Designing a minibinder against a bacterial YbaK domain protein

The target is a bacterial YbaK/aminoacyl-tRNA synthetase-associated domain-containing protein, possibly just one domain of it. The site consists mostly of glycine-rich loops, bordered by strands and a short helix, and the binder is a three-helix protein of 68 residues.

Target sequence: MKTLVMETESKKPILVLMHGDCEVSTRQLARLMGVKHITPCEVEVAQKHTGYQVGGISPFGTRRQMPVYAESSLFQLSRIYINGGKRGFLVEIDPNNLREVLNVTEVEVALQASP

Starting binder: QHIPTREEIEARIESQAAAHARLLEVLKGLSPKSKKSLVKLFQRYVMENPDKSFSENLAMAIAEHEAQ

Modelled complex:
Amino acid sequence: MKTLVMETESKKPILVLMHGDCEVSTRQLARLMGVKHITPCEVEVAQKHTGYQVGGISPFGTRRQMPVYAESSLFQLSRIYINGGKRGFLVEIDPNNLREVLNVTEVEVALQASP
Amino acid sequence: QHIPTREEIEARIESQAAAHARLLEVLKGLSPKSKKSLVKLFQRYVMENPDKSFSENLAMAIAEHEAQ
Repeated sequence: MKTLVMETESKKPILVLMHGDCEVSTRQLARLMGVKHITPCEVEVAQKHTGYQVGGISPFGTRRQMPVYAESSLFQLSRIYINGGKRGFLVEIDPNNLREVLNVTEVEVALQASP
Repeated sequence: QHIPTREEIEARIESQAAAHARLLEVLKGLSPKSKKSLVKLFQRYVMENPDKSFSENLAMAIAEHEAQ
């Protein structure tokens, strides 16, 4: 699983939890949220909002509280691996525990990355 | 002056990783309601104490959670 920091046209930041091998349909996400567009945050902006280095972002303990949108198919898995705050450091979690503690909004916005 | 050295950045990252491992271990032993409460406290401490390490903020959150 990867944790992405994105923003609306008004620069409101959000977290998106997605399969590591998928991309996010920003068009579908913007439509679901009722906003004009969703774009990834610039690296420095994402690091400021989360307090983490990009590539090691965890959805836990972010410096700014942000709405969390999670790809619903993540919760069909028995276990997932999240970044633990350091690039290449993955920690195992039951995705249902993640859903319980983070108040996620479940969405279906995954796009398969082309080889 | 708030320009950290490379060594300070690396130490901060290691502290974040260690605190994460600790947090997830503590969560395993808690009820769903207690898990949510502890994560909220940790989030609050991180937001309110930008100059403290993740480990310090986690220790404070655990202490407050256990005092309830």

At the start, the binder's first helix lies against target Tyr52, Phe60, Lys86 and their neighbours. Its second helix runs from target Asn97 and Val101 to the loop from Gly61 to Gln65, and its third touches target Tyr52. All structures and binding effects here are computed, so experiments might show something different. Each variant is made from the best design so far and compared with it.

1. Binder Ile13 to Phe reduces predicted binding. The isoleucine, in the first helix, rests against target Gln53 and Lys86. An aromatic ring may be too bulky for that spot, but the variant has no reliable binding arrangement in which to check this.

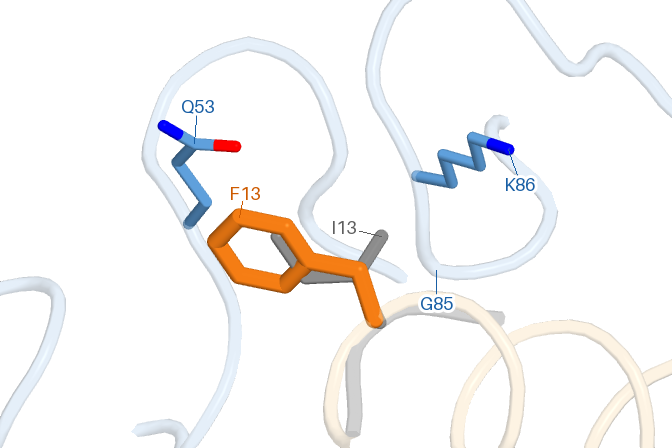
Binder Ile13 to Phe, with the old side chain in gray, the new one in orange, and target Gln53, Gly85 and Lys86 in blue. Each close-up shows one of several predicted models, with close polar atoms joined by dashes; the text follows the consensus of the predictions, so the two can differ.

2. With binder Leu23 to Ile and Met47 to Asp, predicted affinity decreases. Leu23 in the first helix touches target Phe60, and Met47 in the second touches target Gln65. The variant's placement is uncertain, and either the altered branching or the short, charged aspartate could be responsible.

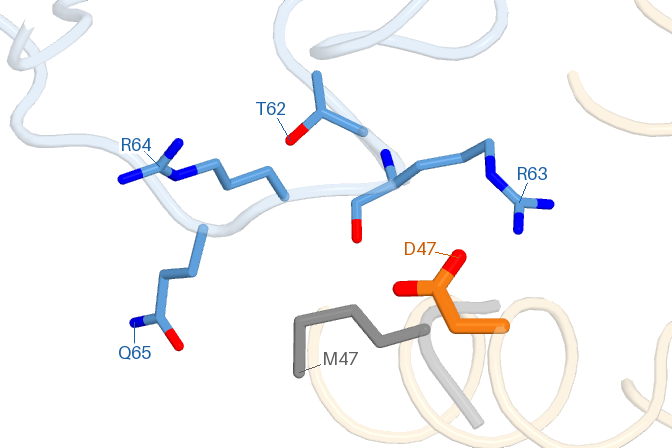
Binder Met47 to Asp, overlaid on the earlier design's pose, with target Thr62, Arg63, Arg64 and Gln65.

3. Changing binder Gln43 to Asn makes the modelled interaction weaker. From the second helix, glutamine lies against target Gly61 and hydrogen bonds to the backbone of target Thr62. Asparagine offers the same amide on a chain one carbon shorter, so it plausibly fails to reach, although its contacts cannot be assigned with confidence.

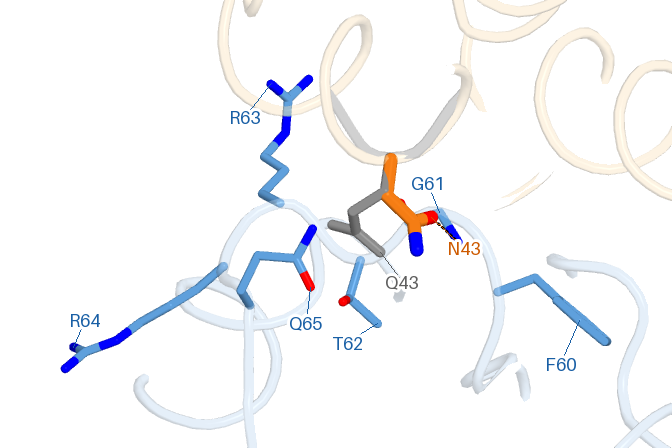
Binder Gln43 to Asn beside the target loop from Phe60 to Gln65.

4. Binder Leu24 to Val together with Lys35 to Arg greatly improves predicted binding. Valine keeps the first helix's contact with target Val91. Arginine, in the second helix, keeps the hydrogen bond to target Asn97 and adds a salt bridge to target Glu100, as suits its long reach and broad charged tip. Binder Gln43 and Phe54 also gain contacts with target Gly61. Neither mutation can be credited alone, and both are carried forward.

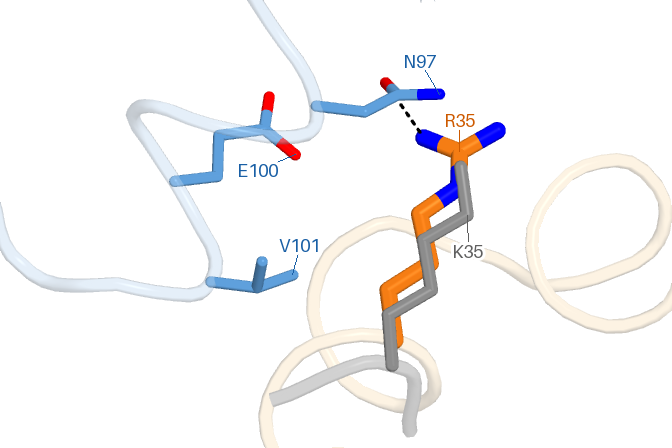
Binder Lys35 to Arg with target Asn97, Glu100 and Val101.

5. When binder Phe54 is changed to His, predicted affinity increases. The phenylalanine, in the third helix, leans on target Tyr52 and Gly61. Histidine still lies against Tyr52, but also hydrogen bonds to it and to the Gly61 backbone, which suggests that a polar ring suits this spot better. Binder Gln16 switches backbone partners on the target, and binder Gln43 loses its packing against Gly61. His54 is kept.

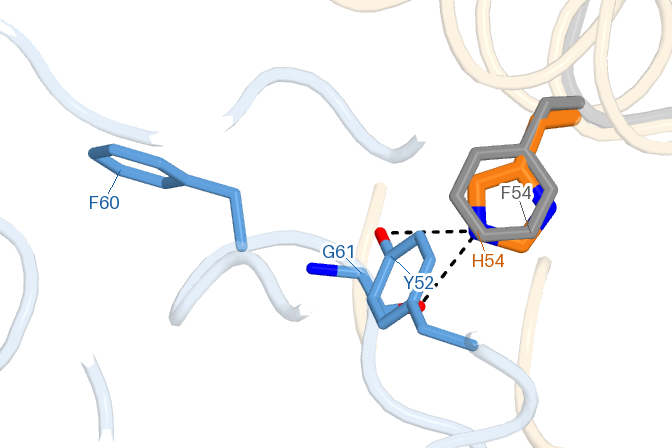
Binder Phe54 to His with target Tyr52, Phe60 and Gly61.

6. Binder Ser55 to Glu makes the modelled interaction stronger. Neither residue makes a lasting contact with the target from this position in the third helix, so the contacts do not explain the gain. Glu55 joins the best design so far.

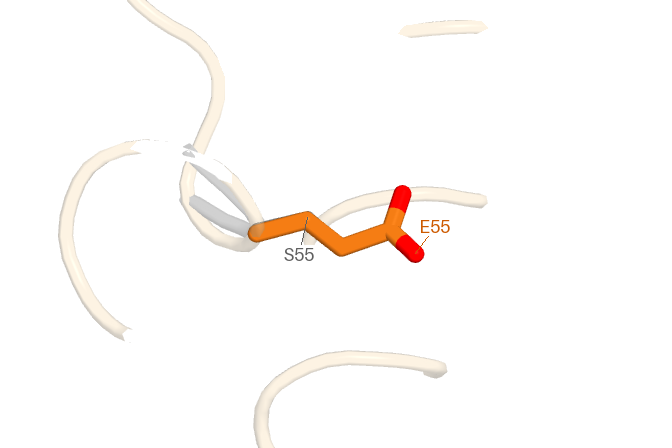
Binder Ser55 to Glu, with no target residue near enough to be drawn.

7. Mutating binder His20 to Tyr sharply reduces predicted binding. This first-helix histidine nestles among target Tyr52, Ser58 and Gly84, hydrogen bonding to Ser58 and the Gly84 backbone. No dependable complex emerges with tyrosine, which is probably too long to reproduce those bonds in the same space.

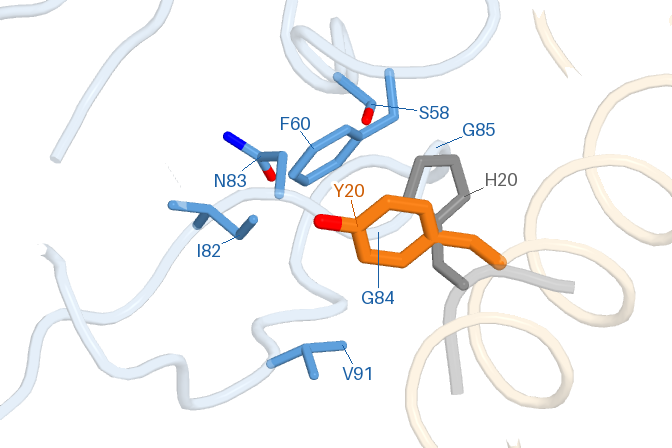
Binder His20 to Tyr among target residues including Ser58, Phe60 and Gly84.

8. Binder Pro50 to Ile brings a large decrease in predicted affinity. The proline, in the loop after the second helix, sits against target Arg63, whereas isoleucine only grazes it. Binder Gln43 also loses a hydrogen bond to target Thr62. Proline's rigid ring may hold the turn in a shape that supports both contacts.

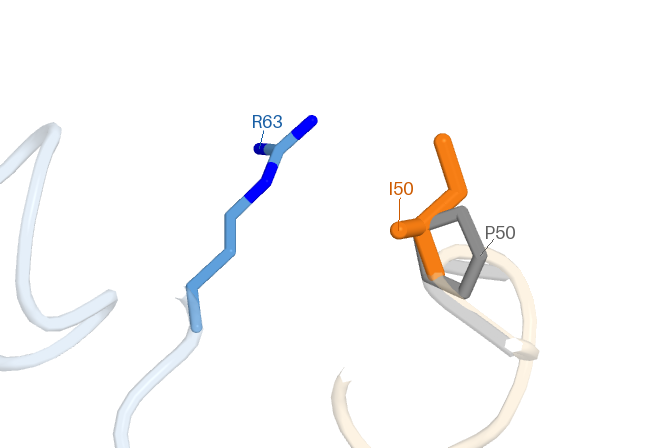
Binder Pro50 to Ile next to target Arg63.

9. With binder Ala17 to Asn, the modelled interaction gets much weaker. Asparagine retains alanine's contacts with target Lys86 and Phe89, and its backbone bonds to that of target Gly84. However, binder Gln16, Gln43 and Met47 lose contacts with the target's loops. The larger side chain may shift the first helix and unsettle the rest of the interface.

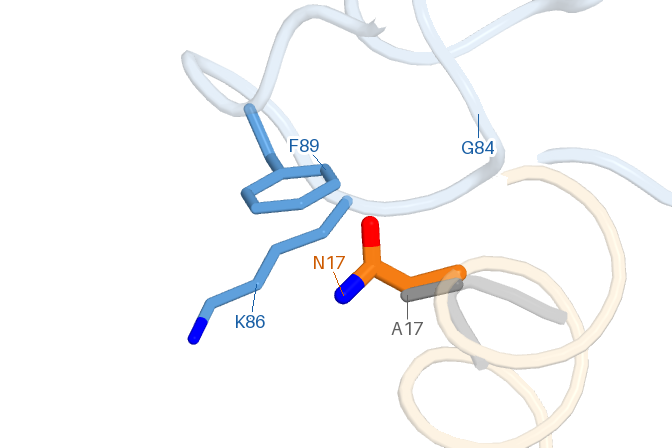
Binder Ala17 to Asn with target Gly84, Lys86 and Phe89.

10. Combining binder Glu14 to Lys with Arg35 to Lys greatly reduces predicted binding. Glu14, in the first helix, forms a salt bridge with target Lys86, so a lysine there would be expected to repel it. The other mutation restores the starting residue opposite target Asn97. The variant cannot be placed reliably, and the two effects cannot be separated.

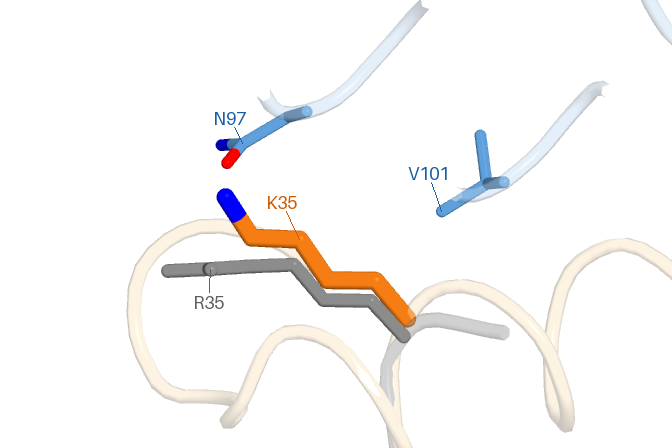
Binder Arg35 to Lys, overlaid on the earlier design's pose, with target Asn97 and Val101.

11. For binder Ile9 to His plus Val24 to Tyr, both in the first helix, predicted affinity decreases. His9 hydrogen bonds to target Gln53, where isoleucine had no consistent partner, and Tyr24 extends beyond target Val91 to Phe60 and Ile82. Binder Met47 loses its backbone hydrogen bond to target Arg63, but the contact changes are mostly gains and do not readily explain the result.

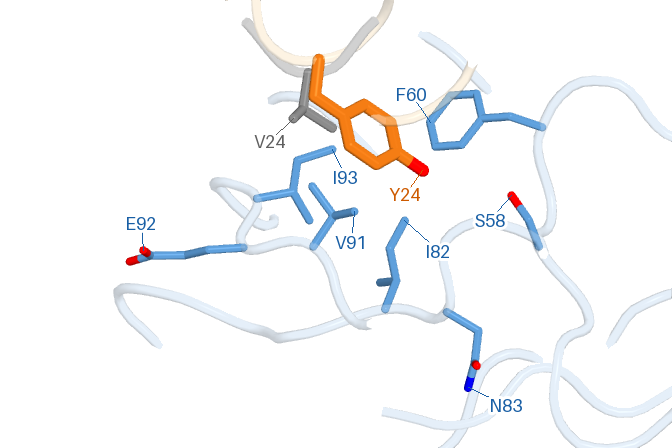
Binder Val24 to Tyr with target residues including Phe60, Ile82 and Val91.

12. Binder Gln16 to Tyr leaves the modelled interaction far weaker. Both side chains reach from the first helix to target Tyr52 and Gly85, but the hydrogen bond moves from the backbone of target Gly85 to that of Gly51. Binder Met47 again loses its bond to target Arg63, so accommodating the ring may carry a cost elsewhere.

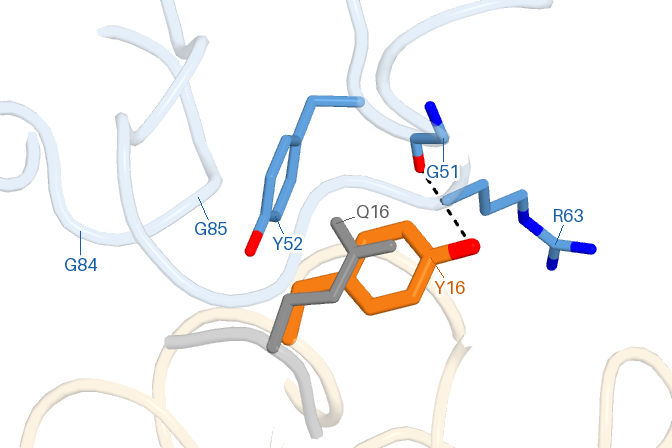
Binder Gln16 to Tyr with target Gly51, Tyr52, Arg63, Gly84 and Gly85.

13. Pairing binder Ala17 to Gly with Val46 to Gln lowers predicted affinity steeply. Ala17 touches target Lys86 and Phe89, while Val46 in the second helix covers target Gly61. Glycine removes a packing methyl group and tends to loosen helices, and glutamine replaces a compact nonpolar group with a long polar one. Either could matter, and the new binding geometry is uncertain.

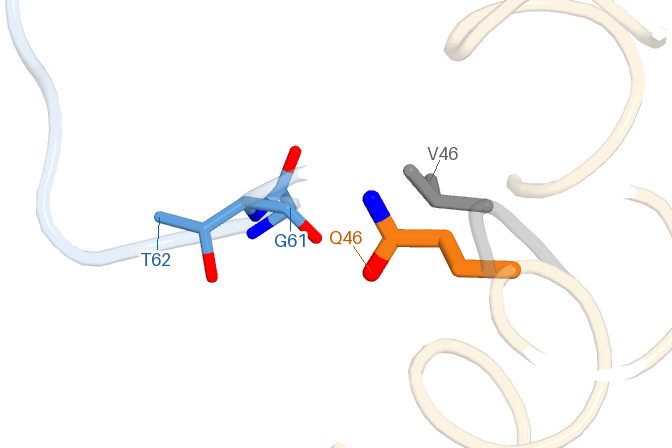
Binder Val46 to Gln, overlaid on the earlier design's pose, with target Gly61 and Thr62.

14. After binder Arg35 to Phe and Val39 to Ser, both in the second helix, predicted binding is much reduced. Phenylalanine touches target Ile93, Asn97 and Val101 but gives up the hydrogen bond to Asn97. Serine hardly reaches target Phe60 and Val101, the nonpolar patch that valine covers. Both losses are plausible causes.

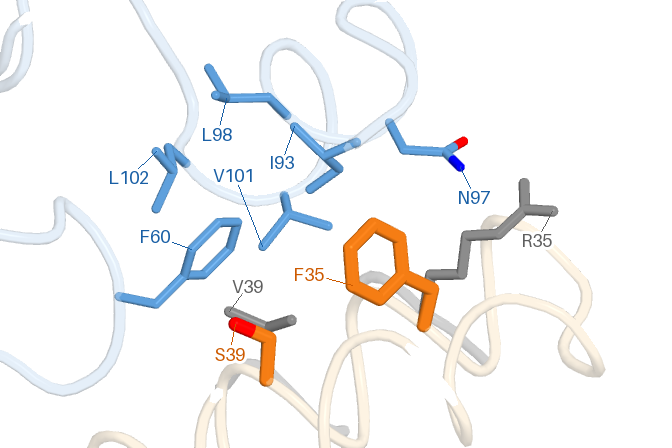
Binder Arg35 to Phe and Val39 to Ser with target residues including Phe60, Ile93, Asn97 and Val101.

15. Binder Gln16 to His with Pro32 to Asn makes the modelled interaction much weaker. Histidine stays against target Tyr52 but loses target Gly85, while Asn32, early in the second helix, makes fuller contact with target Glu100. Binder Gln43, Val46 and Met47 lose hydrogen bonds to target Thr62 and Arg63, and binder Arg12 comes close to the like charge of Arg63. Neither mutation is isolated here.

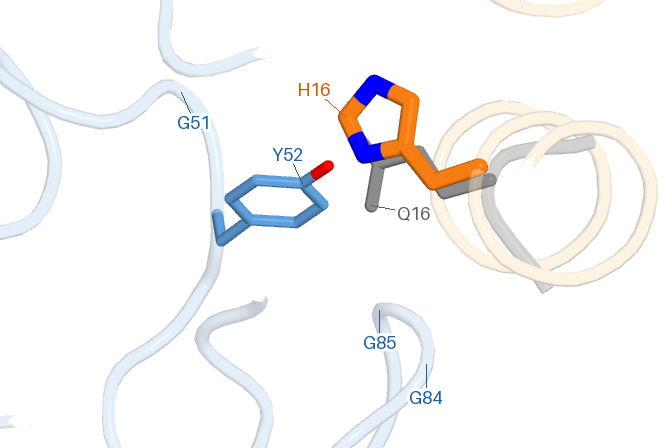
Binder Gln16 to His with target Gly51, Tyr52, Gly84 and Gly85.

16. On its own, binder Pro32 to His causes a large drop in predicted affinity. Histidine hydrogen bonds to target Glu100, which proline only brushes. Other contacts appear too, though binder Met47 loses its bond to target Arg63. The local contacts do not explain the drop, and proline may matter more for shaping the start of the second helix.

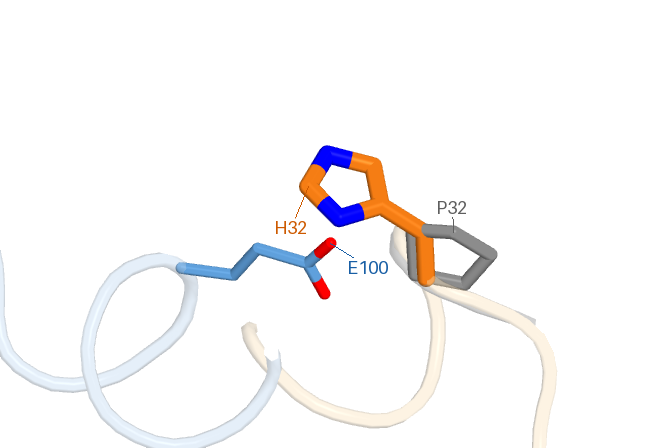
Binder Pro32 to His next to target Glu100.

17. Binder Ile13 to Ser leaves predicted binding essentially unchanged. Serine still touches target Lys86, and binder Ile9 takes over the contact with target Gln53. Alongside variant 1, this suggests that the position tolerates shrinking better than added bulk. The best design so far retains Ile13.

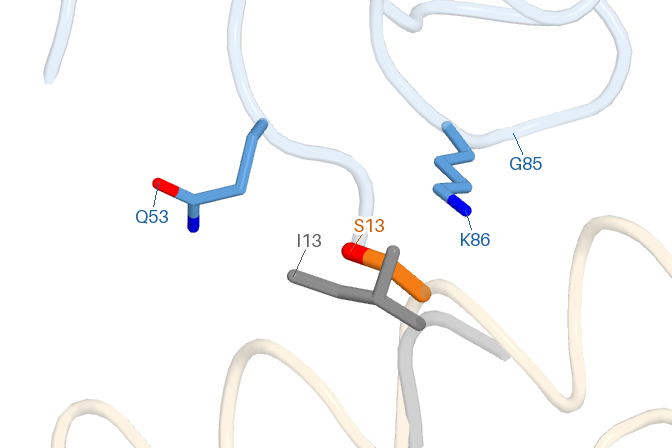
Binder Ile13 to Ser with target Gln53, Gly85 and Lys86.

18. With binder Lys36 to Ile, predicted affinity stays about the same. The second-helix lysine skims target Glu100, Val101 and Asn103, whereas isoleucine settles against Glu100 and Val101. The closer packing brings no clear benefit, and the mutation is not carried forward.

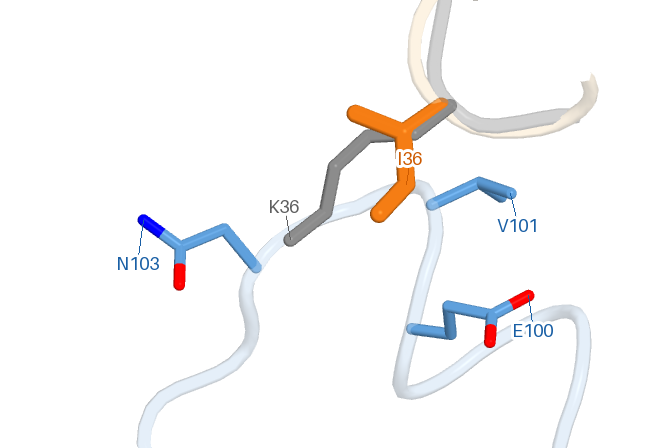
Binder Lys36 to Ile with target Glu100, Val101 and Asn103.

The best design overall is variant 6, which carries Leu24 to Val, Lys35 to Arg, Phe54 to His and Ser55 to Glu. Its predicted binding is greatly improved over the start, and its interface is modelled with confidence.

Final binder: QHIPTREEIEARIESQAAAHARLVEVLKGLSPKSRKSLVKLFQRYVMENPDKSHEENLAMAIAEHEAQ

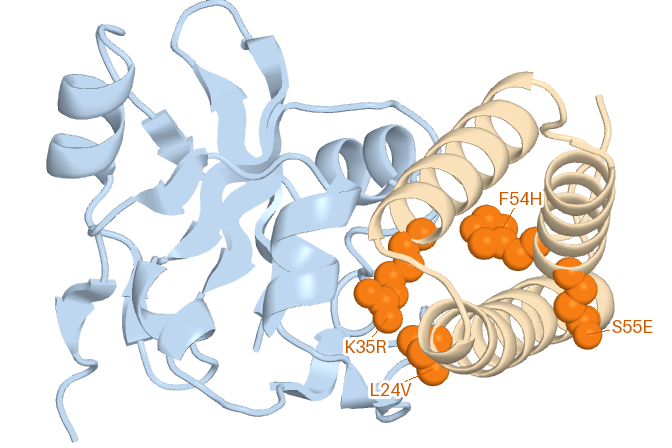
The whole final complex, with the target in pale blue, the binder in pale orange, and side chains that differ from the start as orange spheres.

For this target, the predictions favor polar side chains of the right length to hydrogen bond with its loops, especially their backbone. Binder His20 pairs with target Ser58 and Gly84, binder Gln16 with target Gly85, binder Gln43 with target Thr62, and binder His54 with target Tyr52 and Gly61. They also favor a small alanine at binder position 17, prolines at 32 and 50, and, for no evident contact reason, glutamate at 55.

The evidence elsewhere comes from paired mutations and is less specific. It points to aliphatic binder residues at 23, 24, 39 and 46 over target Phe60, Gly61, Val91 and Val101, with binder Met47 beside target Gln65. It also supports binder Glu14 opposite target Lys86 and binder Arg35 bonded to target Asn97, although that arginine's salt bridge does not persist in the final model.

The predictions argue against larger rings at binder positions 13, 16 and 20, a shorter amide at 43, and replacing either proline, while Ser13 and Ile36 are tolerated. Extra local contacts are a poor guide by themselves: several variants gain them while losing hydrogen bonds to target Thr62 or Arg63, and their predicted binding is reduced.